Interviewer: The target is a Lachnospiraceae protein containing the C-terminal domain of sporulation initiation factor Spo0A.

Target sequence: MDEIHKLLWRIGLRPNYVGYHYLAYAIKLVTEDETYLFNVTKRLYPEIASHSGTKVKNVERAIRSLITNYWDQFGGSYLSHLFGCPIVTKPYTREFIAILANILKLNTYV

Starting minibinder: MSEEEYVLKAFEKYGVRNLKDAMKLSDEELKKIYEKVLKKLTGEYREEFKEIAKEDNPRTALIVILMVLQRIVKKRNQ

This is the structural model for those sequences.
């Protein structure tokens, strides 16, 4: 969890974003098991919602809003730098989580 | 050869070994790889792949299936 928060802070995200903690937990789950990225509505979001004591719709909405607000504020410059190739269009939620999970693993040899 | 390895071989044919390679693909390359991968997938993998491509886009579907299959093969070889 500390490495996840470090990454989020490096790209300019702060805990005051409504979806911040949902996103941090999503990244944790995906780094442990990439199959969470399959049907996100049947696995990923319900697991986050259960952990956070909220509804699946709230999790999905909060993360999407976070990504939109992030992109409007920062674009892709920090993300492109850390990932090591240009990210020029706003990622979909799965793609955003996948990129962050990939950066965290540090052994990007896979 | 397992289904997972069979599909990863298609990715290797197009020079896609990791997420960065997938992100660099042109739209034309994405279309070719998407169709090739779709033909090789069966069962639950195929249904999830199609669902992601429909909900999001083909690039995301390729990224997700690549990450998942590489994880499965990596664990099998441990």
């Amino acid at each position: 969890m500390d490495e996840i928060h470090k990454l989020l802070w490096r790209i300019g995200l702060r805990p005051n974003y409504v979806g911040y903690h949902y996103l941090a937990y999503a990244i944790k789950l995906v780094t442990e098991d990439e199959t969470y990225l399959f049907n996100v509505t049947k696995r990923l979001y319900p697991e986050i919602a259960s952990h956070s004591g909220t509804k699946v719709k709230n999790v999905e909405r909060a993360i999407r809003s976070l990504i939109t607000n992030y992109w409007d504020q920062f674009g892709g410059s920090y993300l492109s730098h850390l990932f090591g190739c240009p990210i020029v269009t706003k990622p979909y939620t799965r793609e955003f989580i996948a990129i962050l999970a990939n950066i965290l693993k540090l052994n990007t040899y896979v | 050869m397992s289904e997972e390895e069979y599909v990863l071989k298609a990715f290797e044919k197009y020079g896609v070994r990791n997420l960065k390679d997938a992100m660099k693909l042109s739209d034309e390359e994405l279309k070719k790889i998407y169709e090739k991968v779709l033909k090789k997938l069966t069962g639950e993998y195929r249904e999830e792949f199609k669902e992601i491509a429909k909900e999001d886009n083909p690039r995301t579907a390729l990224i997700v299936i690549l990450m998942v299959l590489q994880r499965i093969v990596k664990k099998r070889n441990q």

Where do they meet?

Designer: At a mostly helical site, where target Phe38 and Phe83 offer hydrophobic surfaces alongside Tyr92, Arg94 and Glu95. All structures and outcomes here come from evaluating computed interfaces, not from measurement.

Interviewer: What happens with binder mutations Arg17 to Trp and Met23 to Asn?

Designer: The design scores far below the start, with no reliable placement on the target. Loop residue Arg17 has no stable contact, while Met23, in helix 2, rests against target Phe83 and Glu95. Losing that hydrophobic side chain may hurt, but neither mutation is isolated.

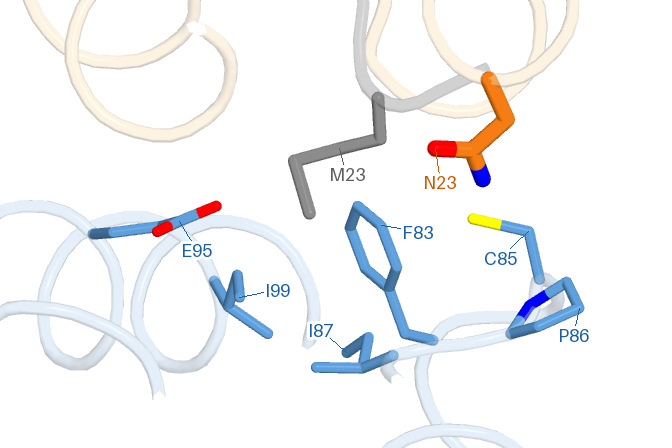
Met23 to Asn overlaid on the earlier pose near target Phe83 and Glu95, with the old side chain gray, the new orange and target residues blue. The close-ups each come from a single predicted structure, whose polar contacts are dashed; the discussion ignores those that don't recur across predictions.

Interviewer: And Glu48 to Gln, in helix 4?

Designer: It is predicted to be tolerated, without gain, so the parent sequence stays. Both side chains lie against target Phe38, and removing the charge alone seems to matter little.

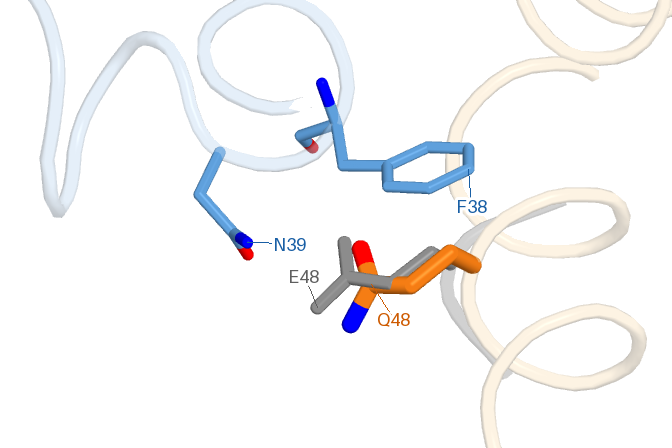
Glu48 to Gln beside target Phe38 and Asn39.

Interviewer: What about Ile63 to Phe, in helix 5?

Designer: It is predicted to impair binding severely. Isoleucine touches target Glu95, whereas the ring reaches target Phe83, Ala98 and Ile99. The binder shifts, and its Leu19 and Met23 lose contacts, suggesting that the bulk displaces useful packing.

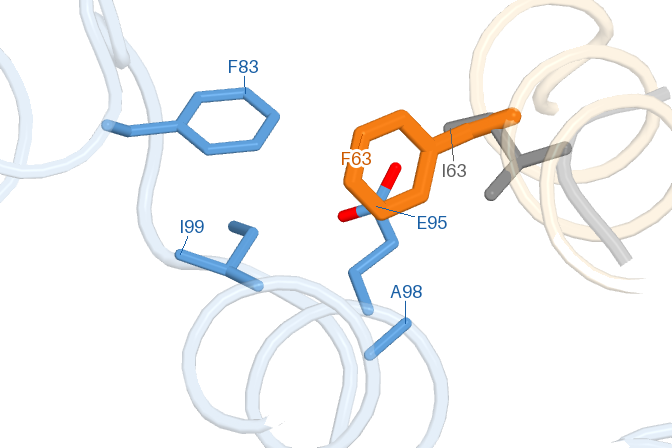
Ile63 to Phe among target Phe83, Glu95, Ala98 and Ile99.

Interviewer: Lys20 to Gln together with Thr60 to Ser?

Designer: That design scores above the parent sequence and replaces it. Gln20 keeps lysine's hydrogen bond to the target Phe83 backbone and adds one to target Asn102. Binder position 60 trades packing against target Arg94 for a hydrogen bond with Glu95. Either new bond could help, but the mutations come together.

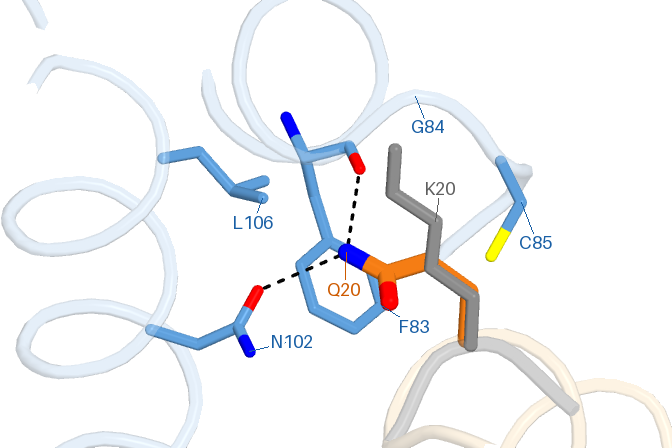
Lys20 to Gln near target Phe83, Cys85 and Asn102.

Interviewer: How does Glu48 to Asn fare?

Designer: It comes out ahead in the prediction and is carried forward. The contact with target Phe38 persists, so the contacts don't explain the gain. Since glutamine makes no difference, shorter length may matter more than neutrality.

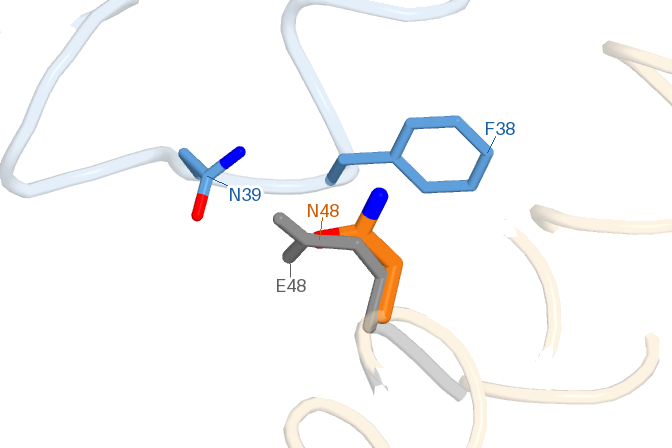
Glu48 to Asn beside target Phe38 and Asn39.

Interviewer: Leu19 to Trp, in helix 2?

Designer: It is predicted to be very damaging. Leucine fits against target Phe83, Ala98 and Asn102, while the tryptophan design has no dependable bound arrangement. The indole is probably too large for that space.

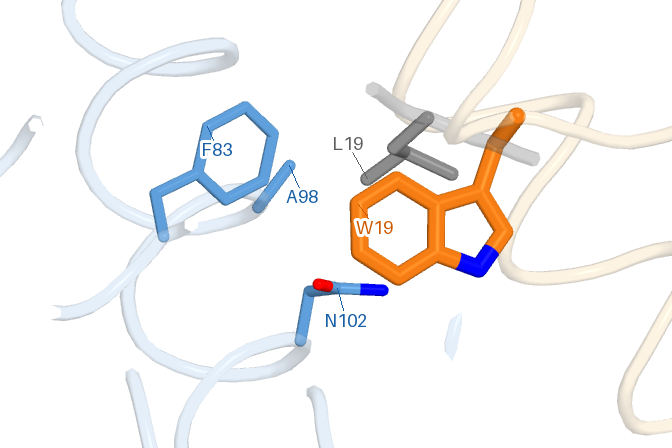
Leu19 to Trp overlaid on the earlier pose, with target Phe83, Ala98 and Asn102.

Interviewer: What of Met23 to Tyr with Asn57 to Ile?

Designer: The pair scores far below the parent sequence. There, Met23 touches target Phe83 and loop residue Asn57 touches target Tyr92. With both mutated, the binder's placement is uncertain, and I can't assign the loss to either.

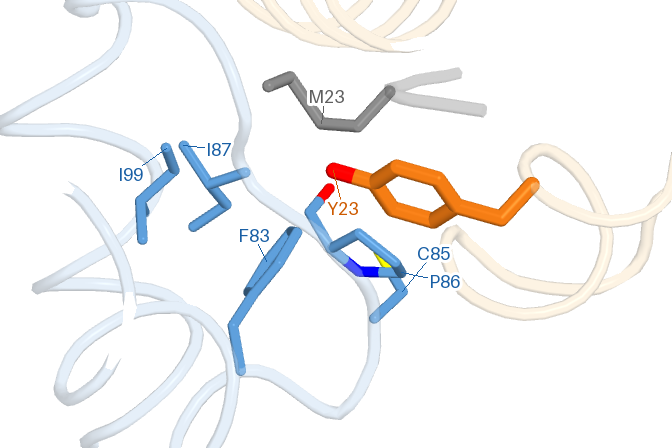
Met23 to Tyr overlaid on the earlier pose near target Phe83 and Ile99.

Interviewer: And Met23 to Leu alone?

Designer: It comes out behind in the prediction. Leucine keeps the contact with target Phe83 and adds Ile99, so the contacts offer no clear cause. Its branched shape may fit less well.

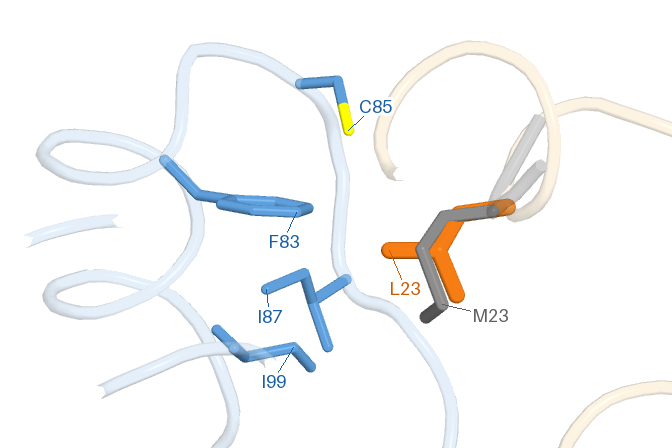
Met23 to Leu near target Phe83 and Ile99.

Interviewer: Met23 to Phe?

Designer: This is predicted to improve binding, and it joins the parent sequence. Phenylalanine reaches target Phe83 and Ile99, as leucine does, so its flat ring may simply suit this hydrophobic patch better. Elsewhere, binder Asp56 gains a backbone hydrogen bond to target Tyr92, and binder Arg59 a salt bridge with target Glu95.

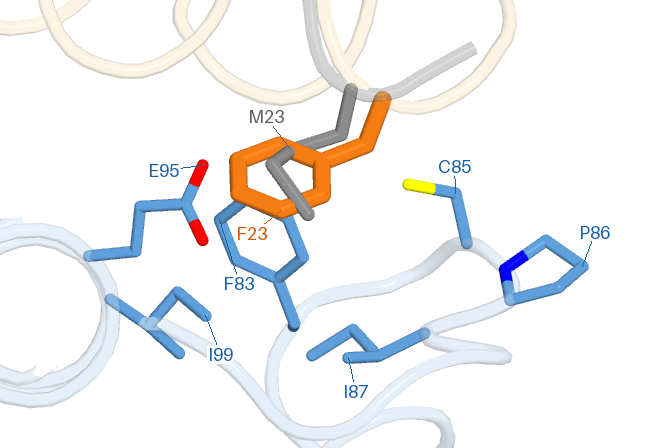
Met23 to Phe near target Phe83, Ile87 and Ile99.

Interviewer: What does Leu19 to Arg do?

Designer: It scores far below the parent sequence. Arginine leaves leucine's site for target Pro86 and Ile87 and a salt bridge with Glu95. The binder moves, and its Gln20 loses hold of target Phe83 and Cys85. The new charge pair apparently cannot repay that disruption.

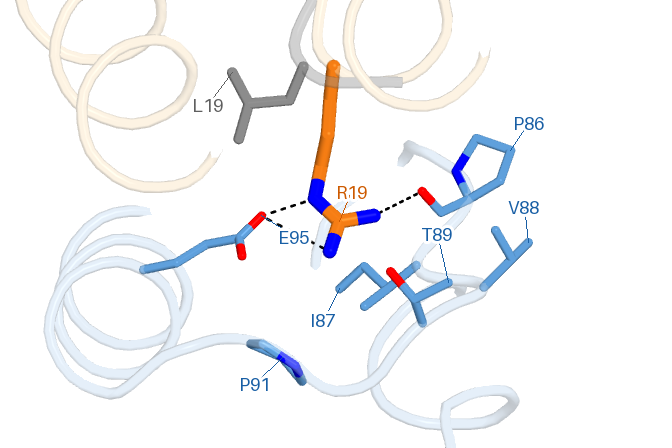
Leu19 to Arg near target Pro86, Ile87 and Glu95, with the old binder overlaid on the new pose.

Interviewer: Ile52 to Glu, in helix 4?

Designer: The design falls far behind in the prediction. Glutamate keeps isoleucine's contacts with target Phe38 and Arg94, adding a salt bridge to the latter, but binder Asp56 and Arg71 lose hydrogen bonds to target Tyr92 and Thr31, respectively. Placing a charge against the aromatic ring may also be costly.

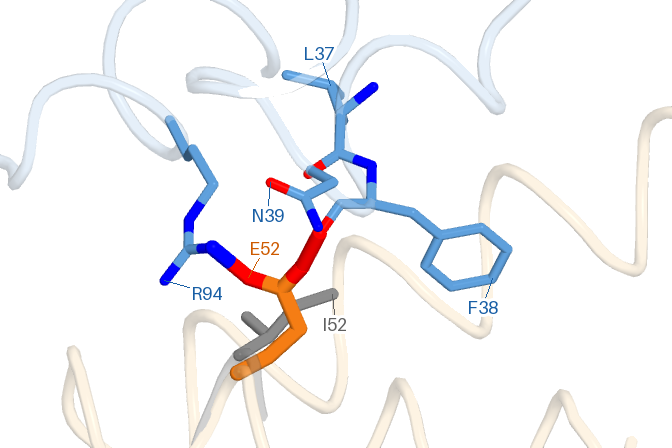
Ile52 to Glu beside target Phe38 and Arg94.

Interviewer: And Ile52 to Leu?

Designer: It is predicted to impair binding greatly. Leucine retains target Phe38 but loses Arg94, and binder Asp56 parts from target Tyr92. Hydrophobicity alone seems insufficient here, and isoleucine's shape probably matters.

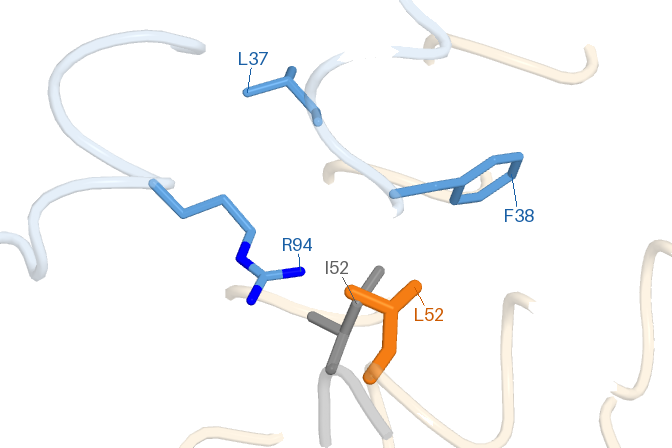
Ile52 to Leu beside target Leu37, Phe38 and Arg94.

Interviewer: How about Leu19 to Met plus Ile63 to Phe?

Designer: Together they score far below the parent sequence. Leu19's packing around target Phe83 and Ile63's against target Glu95 give way to a complex too uncertain to interpret. Phe63 fares badly alone in the starting design, but methionine's share is unknown.

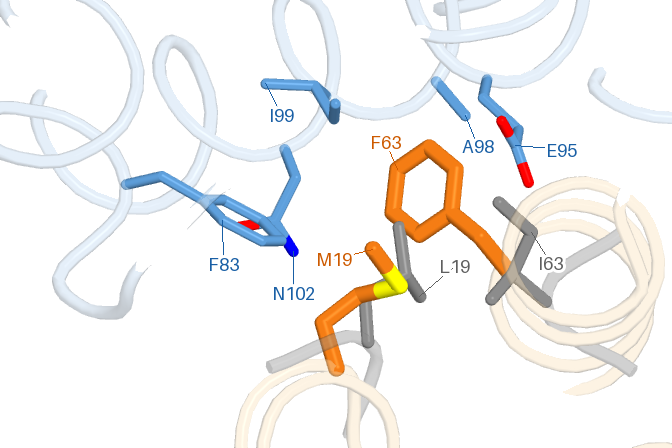
Leu19 to Met and Ile63 to Phe overlaid on the earlier pose near target Phe83, Glu95 and Ala98.

Interviewer: Leu19 to Val with Ser60 to Thr?

Designer: The design scores about level, and the parent sequence stays. Valine keeps target Phe83 and Asn102 but no longer reaches Ala98. Threonine preserves the hydrogen bond to target Glu95 and also touches Arg94. The effects could be small or could offset each other.

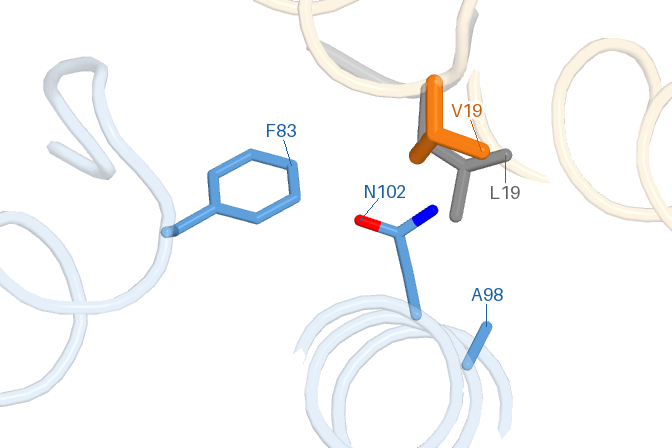
Leu19 to Val near target Phe83, Ala98 and Asn102.

Interviewer: What happens with Asn57 to Phe?

Designer: It is predicted to be highly damaging. Both residues touch target Tyr92, but binder Asp56 loses its backbone hydrogen bond there, and binder Arg71 its bond to target Thr31. The ring may distort the loop.

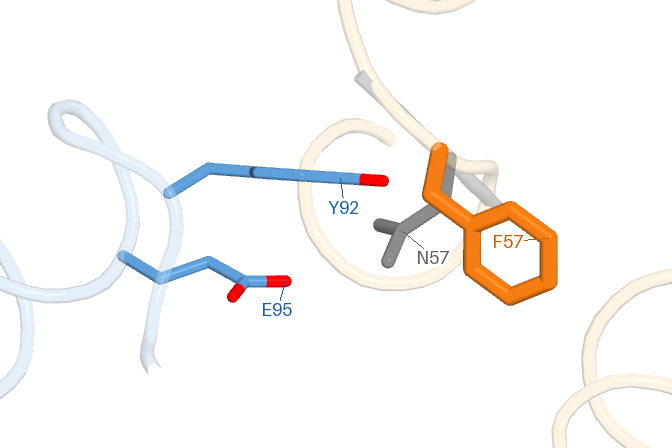
Asn57 to Phe beside target Tyr92 and Glu95.

Interviewer: Ser60 to Thr by itself?

Designer: It is predicted to be tolerated, but isn't kept. Either hydroxyl bonds to target Glu95, and threonine adds packing against Arg94. This hints that binder Gln20 drives the earlier paired gain, although the surrounding sequence now differs.

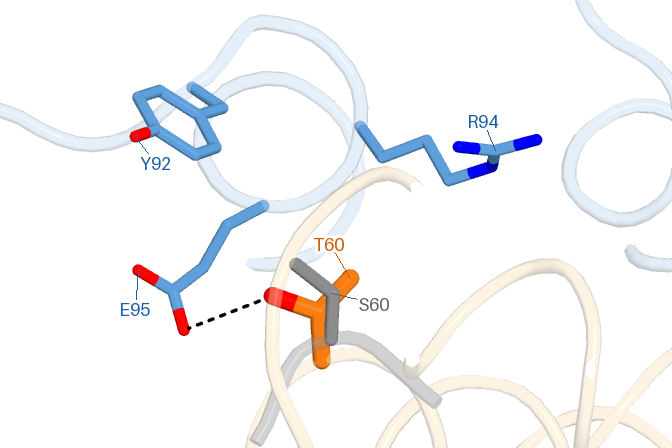
Ser60 to Thr near target Tyr92, Arg94 and Glu95.

Interviewer: And Asp56 to Phe, in helix 4?

Designer: It comes out far behind in the prediction. Aspartate makes a salt bridge with target Arg94 and a backbone hydrogen bond to target Tyr92. Phenylalanine merely leans on that arginine, apparently a poor substitute for those polar links.

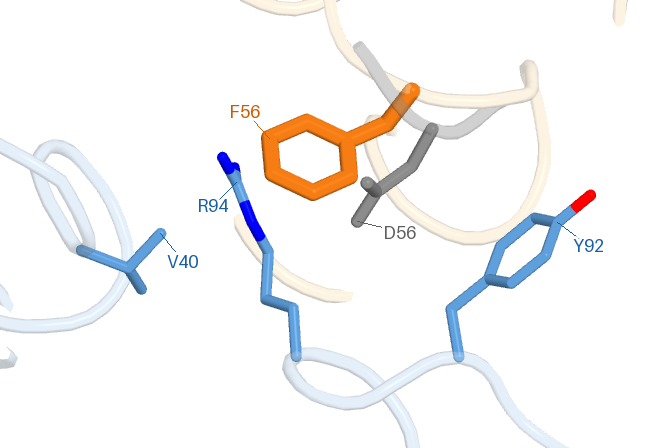
Asp56 to Phe near target Tyr92 and Arg94.

Interviewer: Which design is best overall?

Designer: The one carrying Lys20 to Gln, Met23 to Phe, Glu48 to Asn and Thr60 to Ser. It scores far above the start, with a confidently predicted interface.

Final sequence: MSEEEYVLKAFEKYGVRNLQDAFKLSDEELKKIYEKVLKKLTGEYRENFKEIAKEDNPRSALIVILMVLQRIVKKRNQ

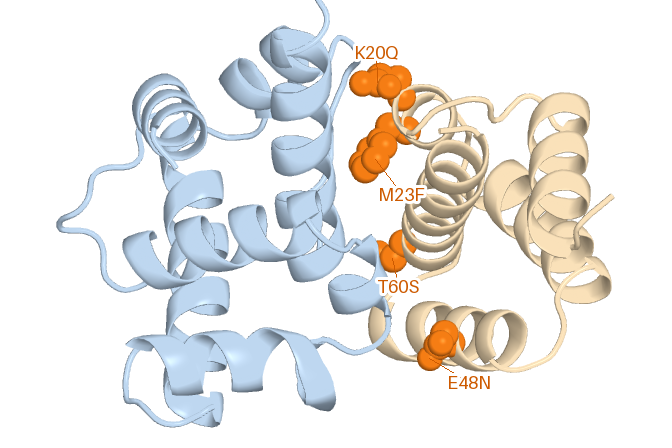
The final complex, with the target pale blue, the binder pale orange and mutated side chains as orange spheres.

Interviewer: So what does this target want from a binder?

Designer: The predictions favor closely fitted packing supported by polar links. Around target Phe83, they favor a modest aliphatic residue at binder position 19, phenylalanine at 23 and probably glutamine at 20. Against target Phe38, they favor binder Ile52 and Asn48, alongside Val64, Ile65 and Val68, which are never varied. Facing target Tyr92, Arg94 and Glu95, they favor binder Asp56, Asn57 and a small hydroxyl side chain at 60. They disfavor tryptophan or arginine at binder position 19, leucine at 23 or 52, and phenylalanine at 56, 57 or 63. Nor do they reward a new salt bridge that costs established contacts, as with glutamate at 52.